# Mutating a minibinder against a Cytophagales cell division protein

Target sequence: MMEKQEVLQLHERLNERFFGASGLRDERALEAALARPLASFGGDELYPGPLEKAAALAESLTKNHPFVEGNMRTAYVLMRLQLLEAGLDLSAGEEERQQLMLALATSRMHYSQLLAWLQQHTKRAP

Starting binder sequence: MKDYEGGELTEEDRREIDELRRVMDVDTEVYYMARAALGITEPLPIKDLIRFVIVGLENYEELKPLV

Folding the sequences together gives this model.
Amino acid sequence: MMEKQEVLQLHERLNERFFGASGLRDERALEAALARPLASFGGDELYPGPLEKAAALAESLTKNHPFVEGNMRTAYVLMRLQLLEAGLDLSAGEEERQQLMLALATSRMHYSQLLAWLQQHTKRAP
Amino acid sequence: MKDYEGGELTEEDRREIDELRRVMDVDTEVYYMARAALGITEPLPIKDLIRFVIVGLENYEELKPLV
Repeated sequence: MMEKQEVLQLHERLNERFFGASGLRDERALEAALARPLASFGGDELYPGPLEKAAALAESLTKNHPFVEGNMRTAYVLMRLQLLEAGLDLSAGEEERQQLMLALATSRMHYSQLLAWLQQHTKRAP
Repeated sequence: MKDYEGGELTEEDRREIDELRRVMDVDTEVYYMARAALGITEPLPIKDLIRFVIVGLENYEELKPLV
């Protein structure tokens, strides 16, 4: 389970390395994004597998925009780490990953399409 | 060129996406270099993965010789 304080520390370090104002724009928006992958209904997980969890997390972070800056880089890193926890990694090239994040940032891609993309572009991690 | 269609893209989001390749390079190198240096072959819990990336971002040059 991702804890908010660990995510905030990661965000701060990414922004220090790649430049950007650190900090939360909306703390509840961050909490909602981190909670979404763990959501259940009637005792059933809404996002039961690692791809579903990664897709839910990435869409929520890019849509909710919880940070002042660094929302896209933080969403990307956390999505990938969610896959790596399951022993998976992205198989797409860097340009394809960049275009994915662009599609999320402009709301051209939503959860269902992101999940389908991950299903086609994920492999076992080396 | 007008092939791009979509919602609003903030200036900061545009910059992040344009520079995302740099994030991808460091993220990949930090993770796999740390696992190789420490002899870790199993998937790790997300908390440990986040910590590896944080430490790697802080100490990248120091970790590089261990790999």

The target is a protein involved in cell division, from Cytophagales, and the site is mostly helical. The first helix of the 67-residue binder runs past target Met72, Arg73, Tyr76, Met101 and Leu102. Its second helix covers target Leu10, Leu78 and Leu81, with Glu6, Arg13 and Glu85 nearby.

Every structure and effect on binding below is a model's prediction, plausible perhaps, but never measured. Each step makes one binder mutation in the reference, meaning the best design so far.

## The first helix and target Arg73 and Tyr76

Mutating methionine 24 to tyrosine ranks far worse than the starting design. The methionine lies against target Tyr76, Glu94, Arg97 and Gln98. Tyrosine keeps these neighbors, now hydrogen bonding to the Gln98 backbone, but binder Leu20 loses target Arg73. A rigid ring may fit here less easily than a flexible chain.

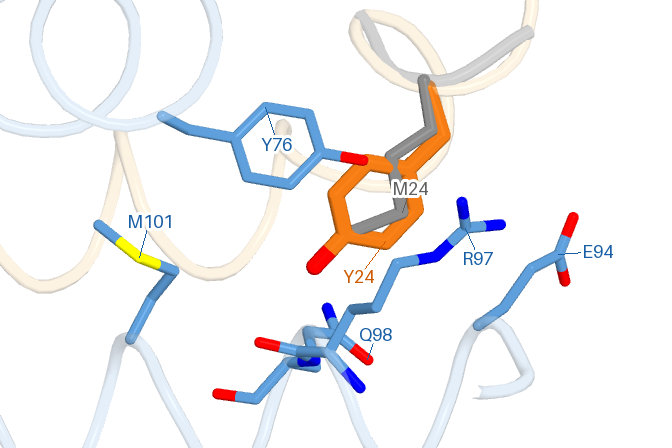
Methionine 24 to tyrosine near target Tyr76, Glu94, Arg97 and Gln98, with the old side chain gray, the new orange and target residues blue. Throughout, dashed lines are the polar contacts of just the one model drawn; the discussion ignores those that don't recur across predictions.

Leucine 20 to valine ranks better and becomes the reference. Both side chains touch target Tyr76 and Met101, but valine trades Arg73 for Arg97 and Gln98. Binder Ile17 also gains target Gln98, and binder Glu19 gains target Phe18. The shorter hydrophobic side chain probably lets the helix settle more comfortably.

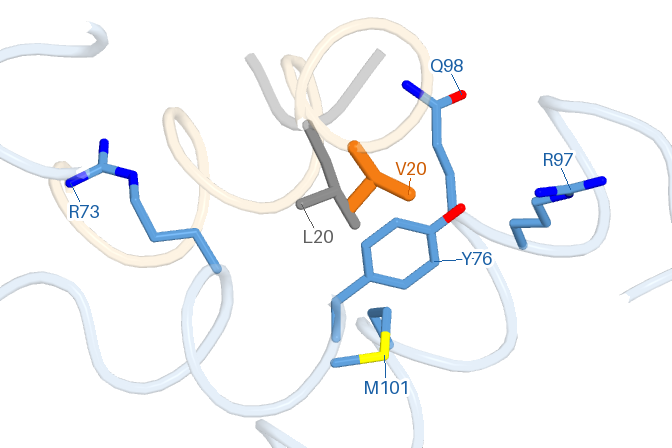
Leucine 20 to valine among target Arg73, Tyr76, Arg97, Gln98 and Met101.

Glutamate 16 to glutamine is computed to be strongly unfavorable. The glutamate hydrogen bonds to the backbone of target Gly70, Met72 and Arg73, whereas glutamine rests on target Ala105 in a shifted pose. A carboxylate is well suited to gathering backbone NH groups, and a neutral amide apparently cannot replace it.

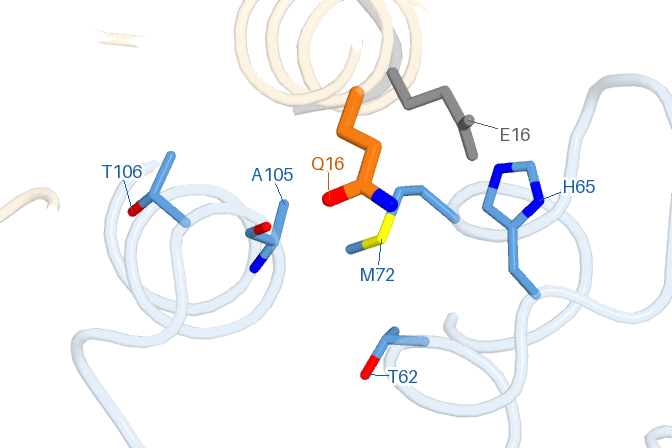
Glutamate 16 to glutamine near target His65, Met72 and Ala105, with the old binder overlaid on the new pose.

Changing valine 20 to methionine ranks worse. Methionine reaches target Arg73 and keeps Tyr76, but gives up Arg97, Gln98 and Met101. Binder Glu16 exchanges its backbone hydrogen bond with target Arg73 for a salt bridge. Since leucine also ranks below valine, this position seems to prefer a compact side chain.

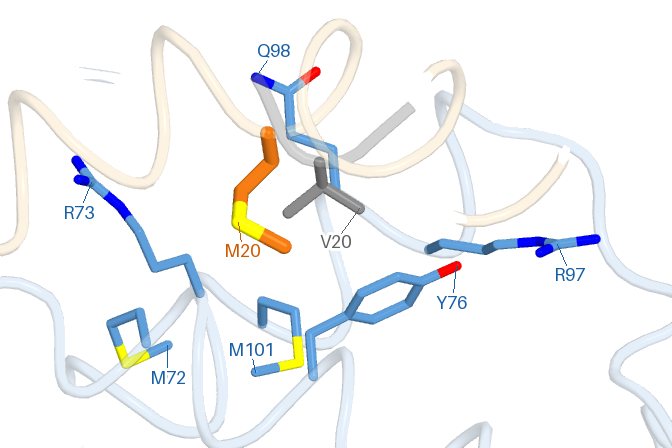
Valine 20 to methionine beside target Arg73, Tyr76, Arg97 and Met101.

## Around the rim of the site

With glutamate 12 to arginine, the design ranks far worse. The glutamate sits against target Glu69, so reversing its charge looks attractive on paper. Yet arginine only grazes target His65, Val68 and Glu69, and binder Glu16 loses its hold on target Arg73. That disturbance may outweigh any relief from repulsion.

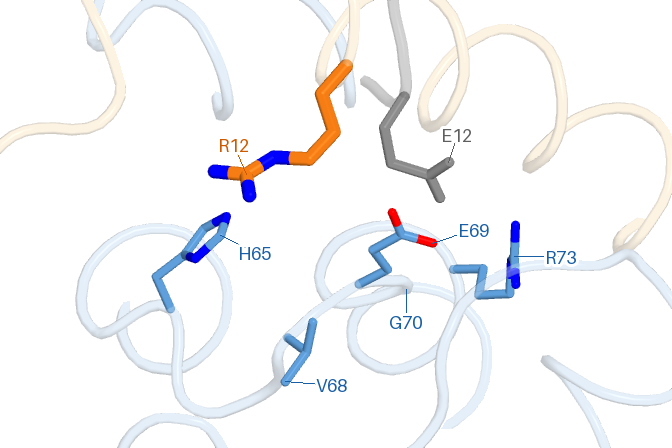
Glutamate 12 to arginine near target His65, Val68 and Glu69.

Tyrosine 32 to isoleucine comes out strongly unfavorable. The tyrosine contacts target Leu84, Ala125 and Pro126 and hydrogen bonds to Asp89. Isoleucine makes no lasting contact, and the binder moves. The ring's reach and its hydroxyl probably both help, though this step cannot separate them.

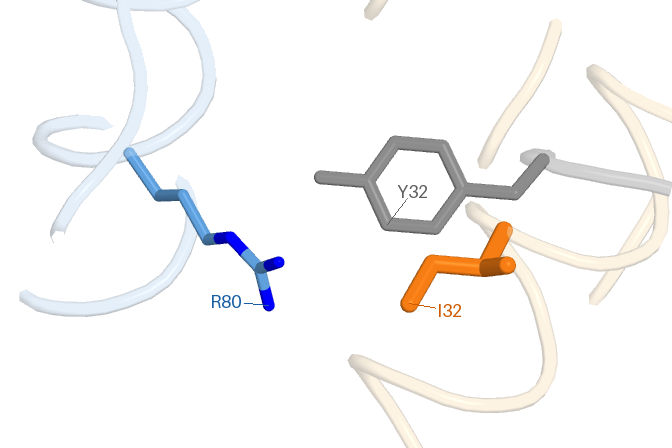
Tyrosine 32 to isoleucine with target Arg80, the old binder superimposed on the new pose.

Arginine 35 to isoleucine ranks far below the reference. Arginine donates a hydrogen bond to the backbone of Pro126, the target's last residue, while isoleucine finds no stable partner. Reaching this chain end likely takes a long polar side chain.

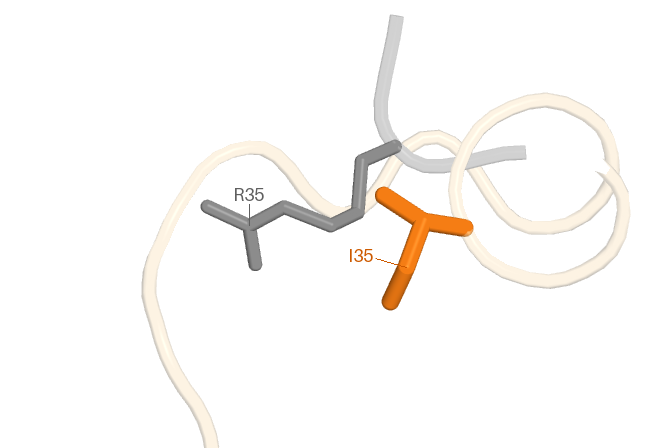
Arginine 35 to isoleucine, with the old binder placed on the new pose.

Mutating glutamate 58 to arginine is computed to be highly unfavorable. A salt bridge with target Arg13 gives way to two neighboring positive charges. The pose changes, and even distant binder Glu16 loses its hydrogen bond to target Gly70. Repulsion replacing attraction is the natural explanation.

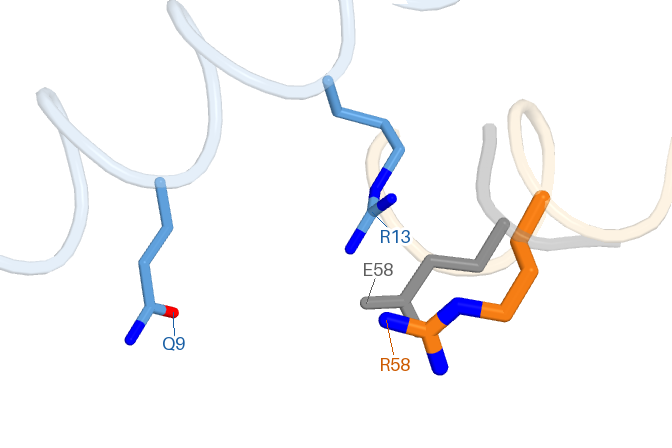
Glutamate 58 to arginine beside target Gln9 and Arg13.

Aspartate 18 to alanine ranks far worse. A backbone hydrogen bond links the aspartate to target Gln98, which alanine scarcely brushes. Binder Glu16 also loses packing against target Arg73. Alanine has the same backbone, so the effect may be indirect, through how the helix sits.

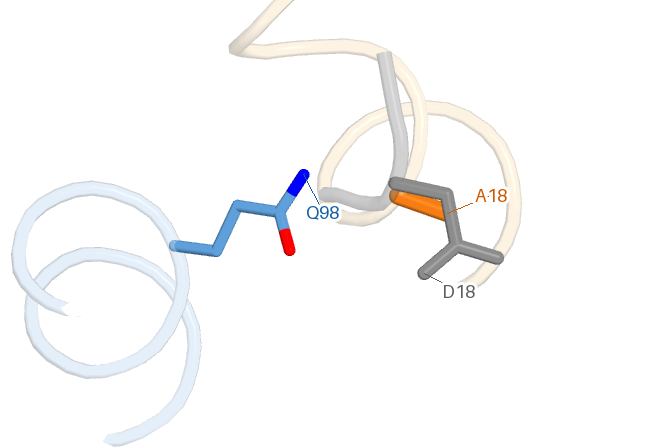
Aspartate 18 to alanine next to target Gln98.

Aspartate 25 to tryptophan leaves the ranking about level, and the reference stays. The aspartate has no consistent target contact, and tryptophan only skims target Arg80. The binder repositions, with its Glu16 and Glu19 gaining salt bridges to target Arg73 and Arg17 while the hydrogen bond to target Gly70 disappears. Gains and losses may cancel.

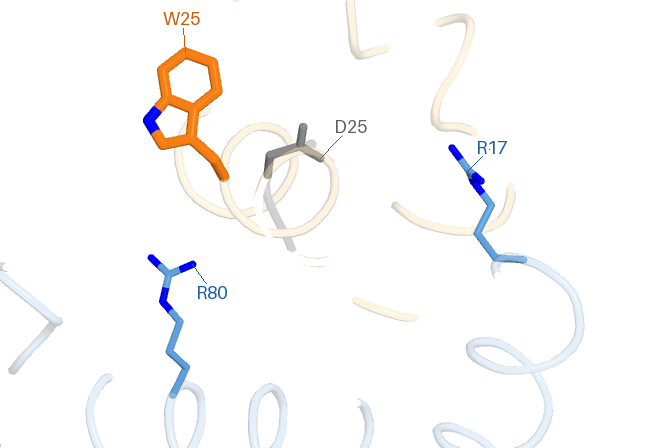
Aspartate 25 to tryptophan with target Arg17 and Arg80.

## The surfaces at target Leu10 and Leu102

Valine 53 to glycine is strongly unfavorable in the calculation. Valine nestles against target Leu10 and Leu81, but the glycine variant cannot be placed reliably, so its contacts are unknown. Removing the side chain presumably costs hydrophobic packing and may also loosen the second helix.

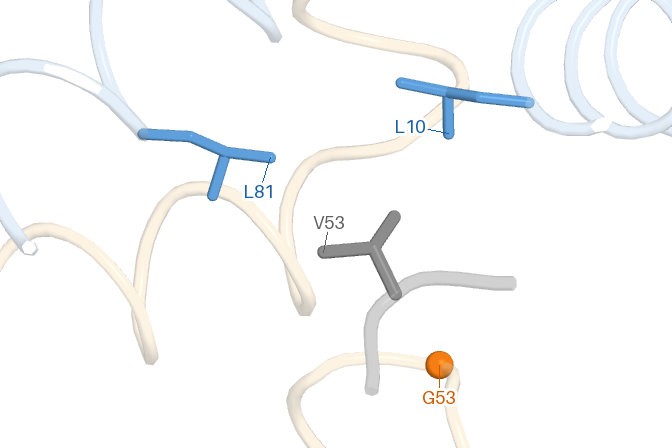
Valine 53 to glycine by target Leu10 and Leu81, with the variant overlaid on the earlier pose.

Changing lysine 2 to histidine ranks far worse. This loop lysine has only marginal contact with target Glu95 and Leu102, and histidine has none that persists. Some first-helix contacts rearrange, but they do not explain so large a drop.

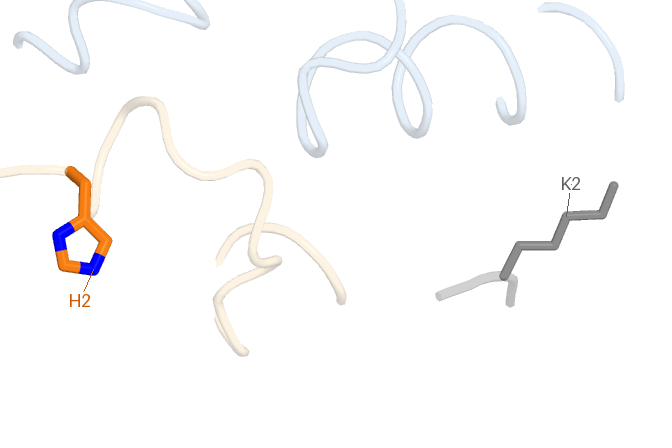
Lysine 2 to histidine, with the old binder superimposed on the new pose.

Arginine 14 to tyrosine is computed to be favorable, and it joins Val20 in the reference. The arginine has no regular partner, whereas tyrosine lies against target Leu102, a hydrophobic surface that suits a ring. The pose also shifts. Binder Glu16 and Glu19 form salt bridges with target Arg73 and Arg17, and binder Glu12 leaves target Glu69. The benefit may come from both the ring contact and this rearrangement.

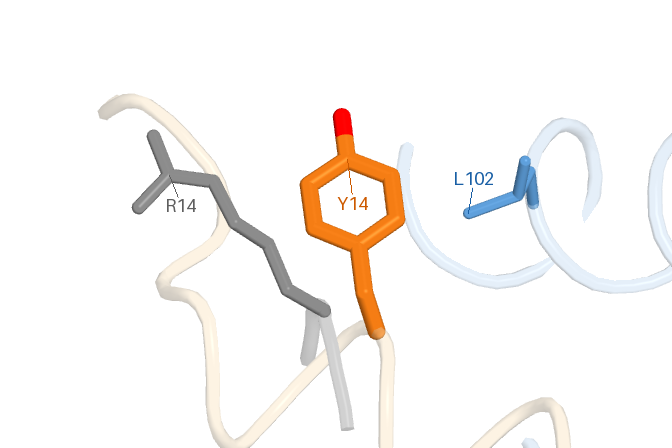
Arginine 14 to tyrosine at target Leu102, with the old binder overlaid on the new pose.

## The connecting loop and the patch around target Leu81

Leucine 44 to glutamate ranks far worse than the new reference. Either residue makes only glancing contact with target Glu85, but farther away binder Tyr14 loses target Leu102 and binder Glu16 loses its salt bridge. An acid near target Glu85 may be unwelcome, or the leucine may support the binder's own fold. The local contacts do not settle it.

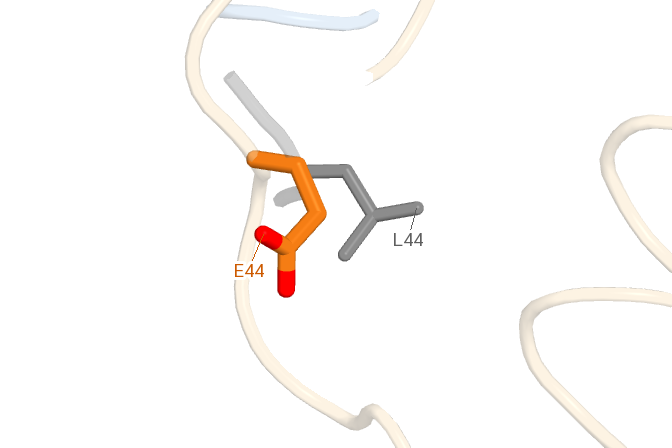
Leucine 44 to glutamate in the binder.

The step from leucine 49 to threonine is strongly unfavorable. Leucine spans target Leu81, Leu84 and Glu85, while threonine retains only Leu81 and the binder shifts. A small polar side chain probably covers too little of this largely hydrophobic patch.

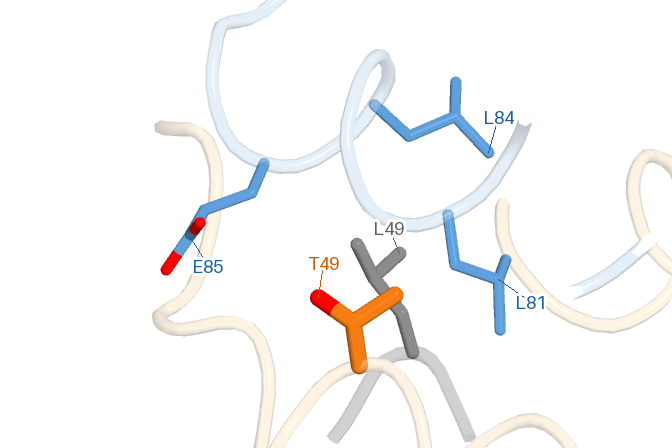
Leucine 49 to threonine against target Leu81, Leu84 and Glu85.

Isoleucine 50 to tyrosine ranks about the same and is not carried forward. Tyrosine keeps target Glu6 and Leu78 and adds Leu10 and Leu81. However, binder Leu49 loses target Leu81 and binder Val53 loses target Leu10, so the ring seems merely to take over surface that its neighbors already cover.

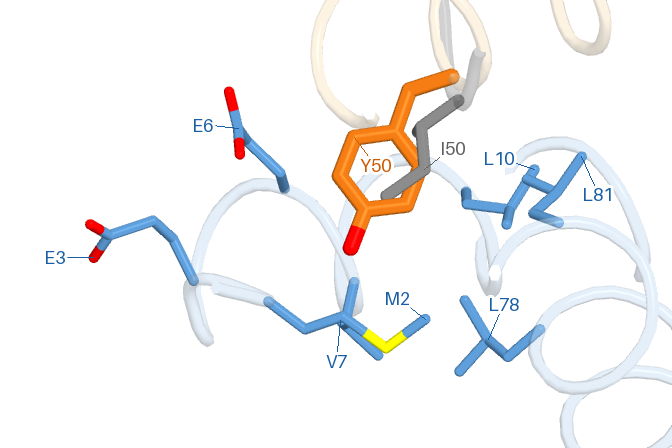
Isoleucine 50 to tyrosine among target Glu6, Leu10, Leu78 and Leu81.

## The target-facing sides of both helices

Glutamate 16 to lysine is computed to be highly unfavorable. The salt bridge to target Arg73 disappears, and lysine instead touches target Ala105 and hydrogen bonds to its backbone. Glutamine ends up by the same residue, which suggests that position 16 needs a negative charge to stay near target Arg73 in either reference.

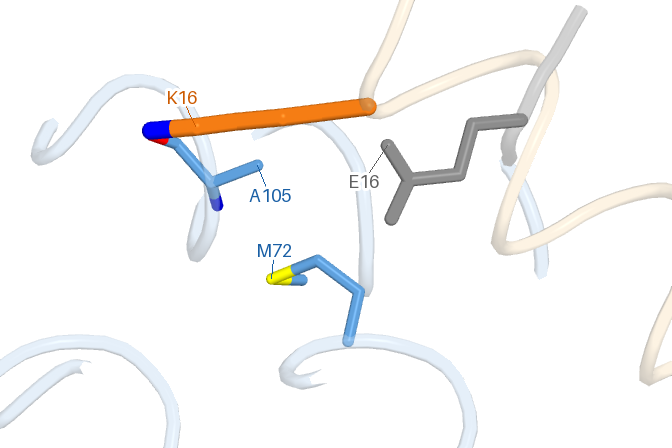
Glutamate 16 to lysine near target Met72 and Ala105, with the old binder placed on the new pose.

Mutating isoleucine 17 to valine ranks far worse. Isoleucine contacts target Met72, Met101 and Leu102, but valine reaches only Leu102. The binder moves, and its Tyr14 comes off the target. Although valine is just one carbon smaller, that extra length appears necessary to reach the methionines.

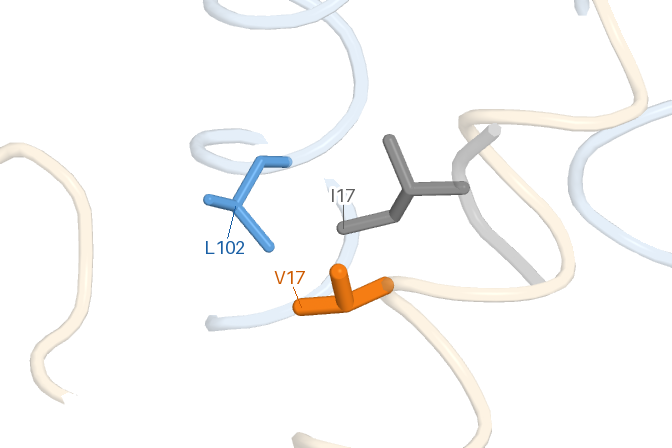
Isoleucine 17 to valine at target Leu102, with the old binder overlaid on the new pose.

Isoleucine 54 to threonine falls far below the reference. Both residues touch target Gln9, Leu10 and Arg13, so the local partners alone do not explain it. The pose changes, and binder Tyr14, Glu16 and Ile17 each lose a contact. Perhaps a less hydrophobic side chain here unsettles the whole binder.

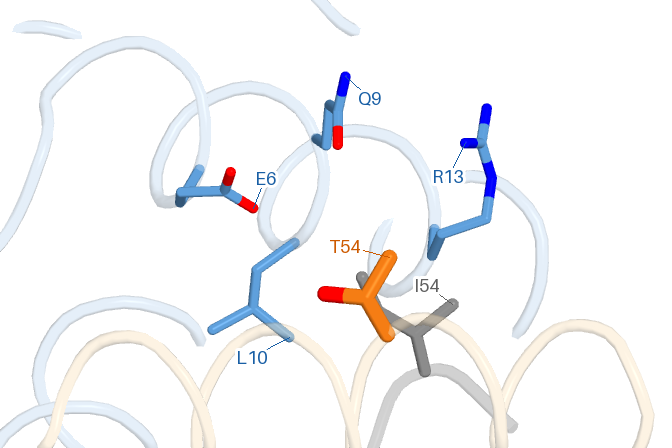
Isoleucine 54 to threonine beside target Gln9, Leu10 and Arg13.

## The whole interface

The best design combines leucine 20 to valine with arginine 14 to tyrosine. It ranks far better than the start, and its interface is predicted with confidence.

Final binder sequence: MKDYEGGELTEEDYREIDEVRRVMDVDTEVYYMARAALGITEPLPIKDLIRFVIVGLENYEELKPLV

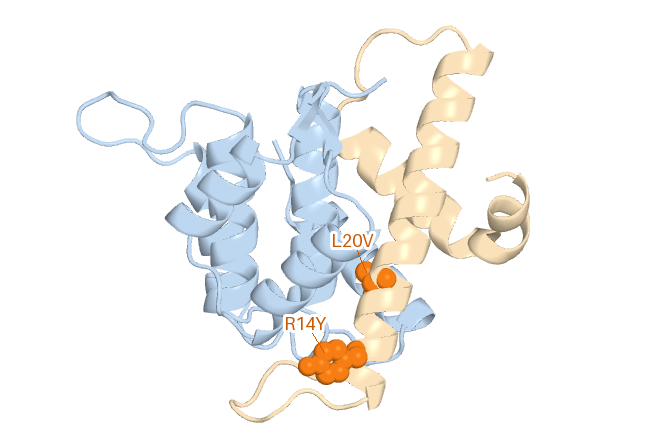
The final complex, with the target pale blue, the binder pale orange and the side chains that differ from the start as orange spheres.

On the binder's first helix, the predictions favor closely sized hydrophobic residues: tyrosine at 14 against target Leu102, isoleucine at 17 reaching target Met72 and Met101, and methionine over tyrosine at 24. They prefer compact valine at 20, which in the final pose touches target Phe18, Arg73 and Met101. On the second helix, they favor keeping Leu49, Val53 and Ile54 over the target's leucine-rich surface, while extra bulk at 50 brings no gain.

The favored polar residues are glutamates at binder positions 16 and 58, facing target Arg73 and Arg13, tyrosine at 32 for target Asp89, and arginine at 35 for the backbone of target Pro126.

The predictions argue against neutralizing binder Glu16, reversing either of those acids, shortening binder Ile17, or putting small or polar residues on the second helix's hydrophobic face. They also counsel care with binder Lys2, Glu12, Asp18 and Leu44, which look dispensable from their side-chain contacts, yet rank far better than the one replacement tried at each.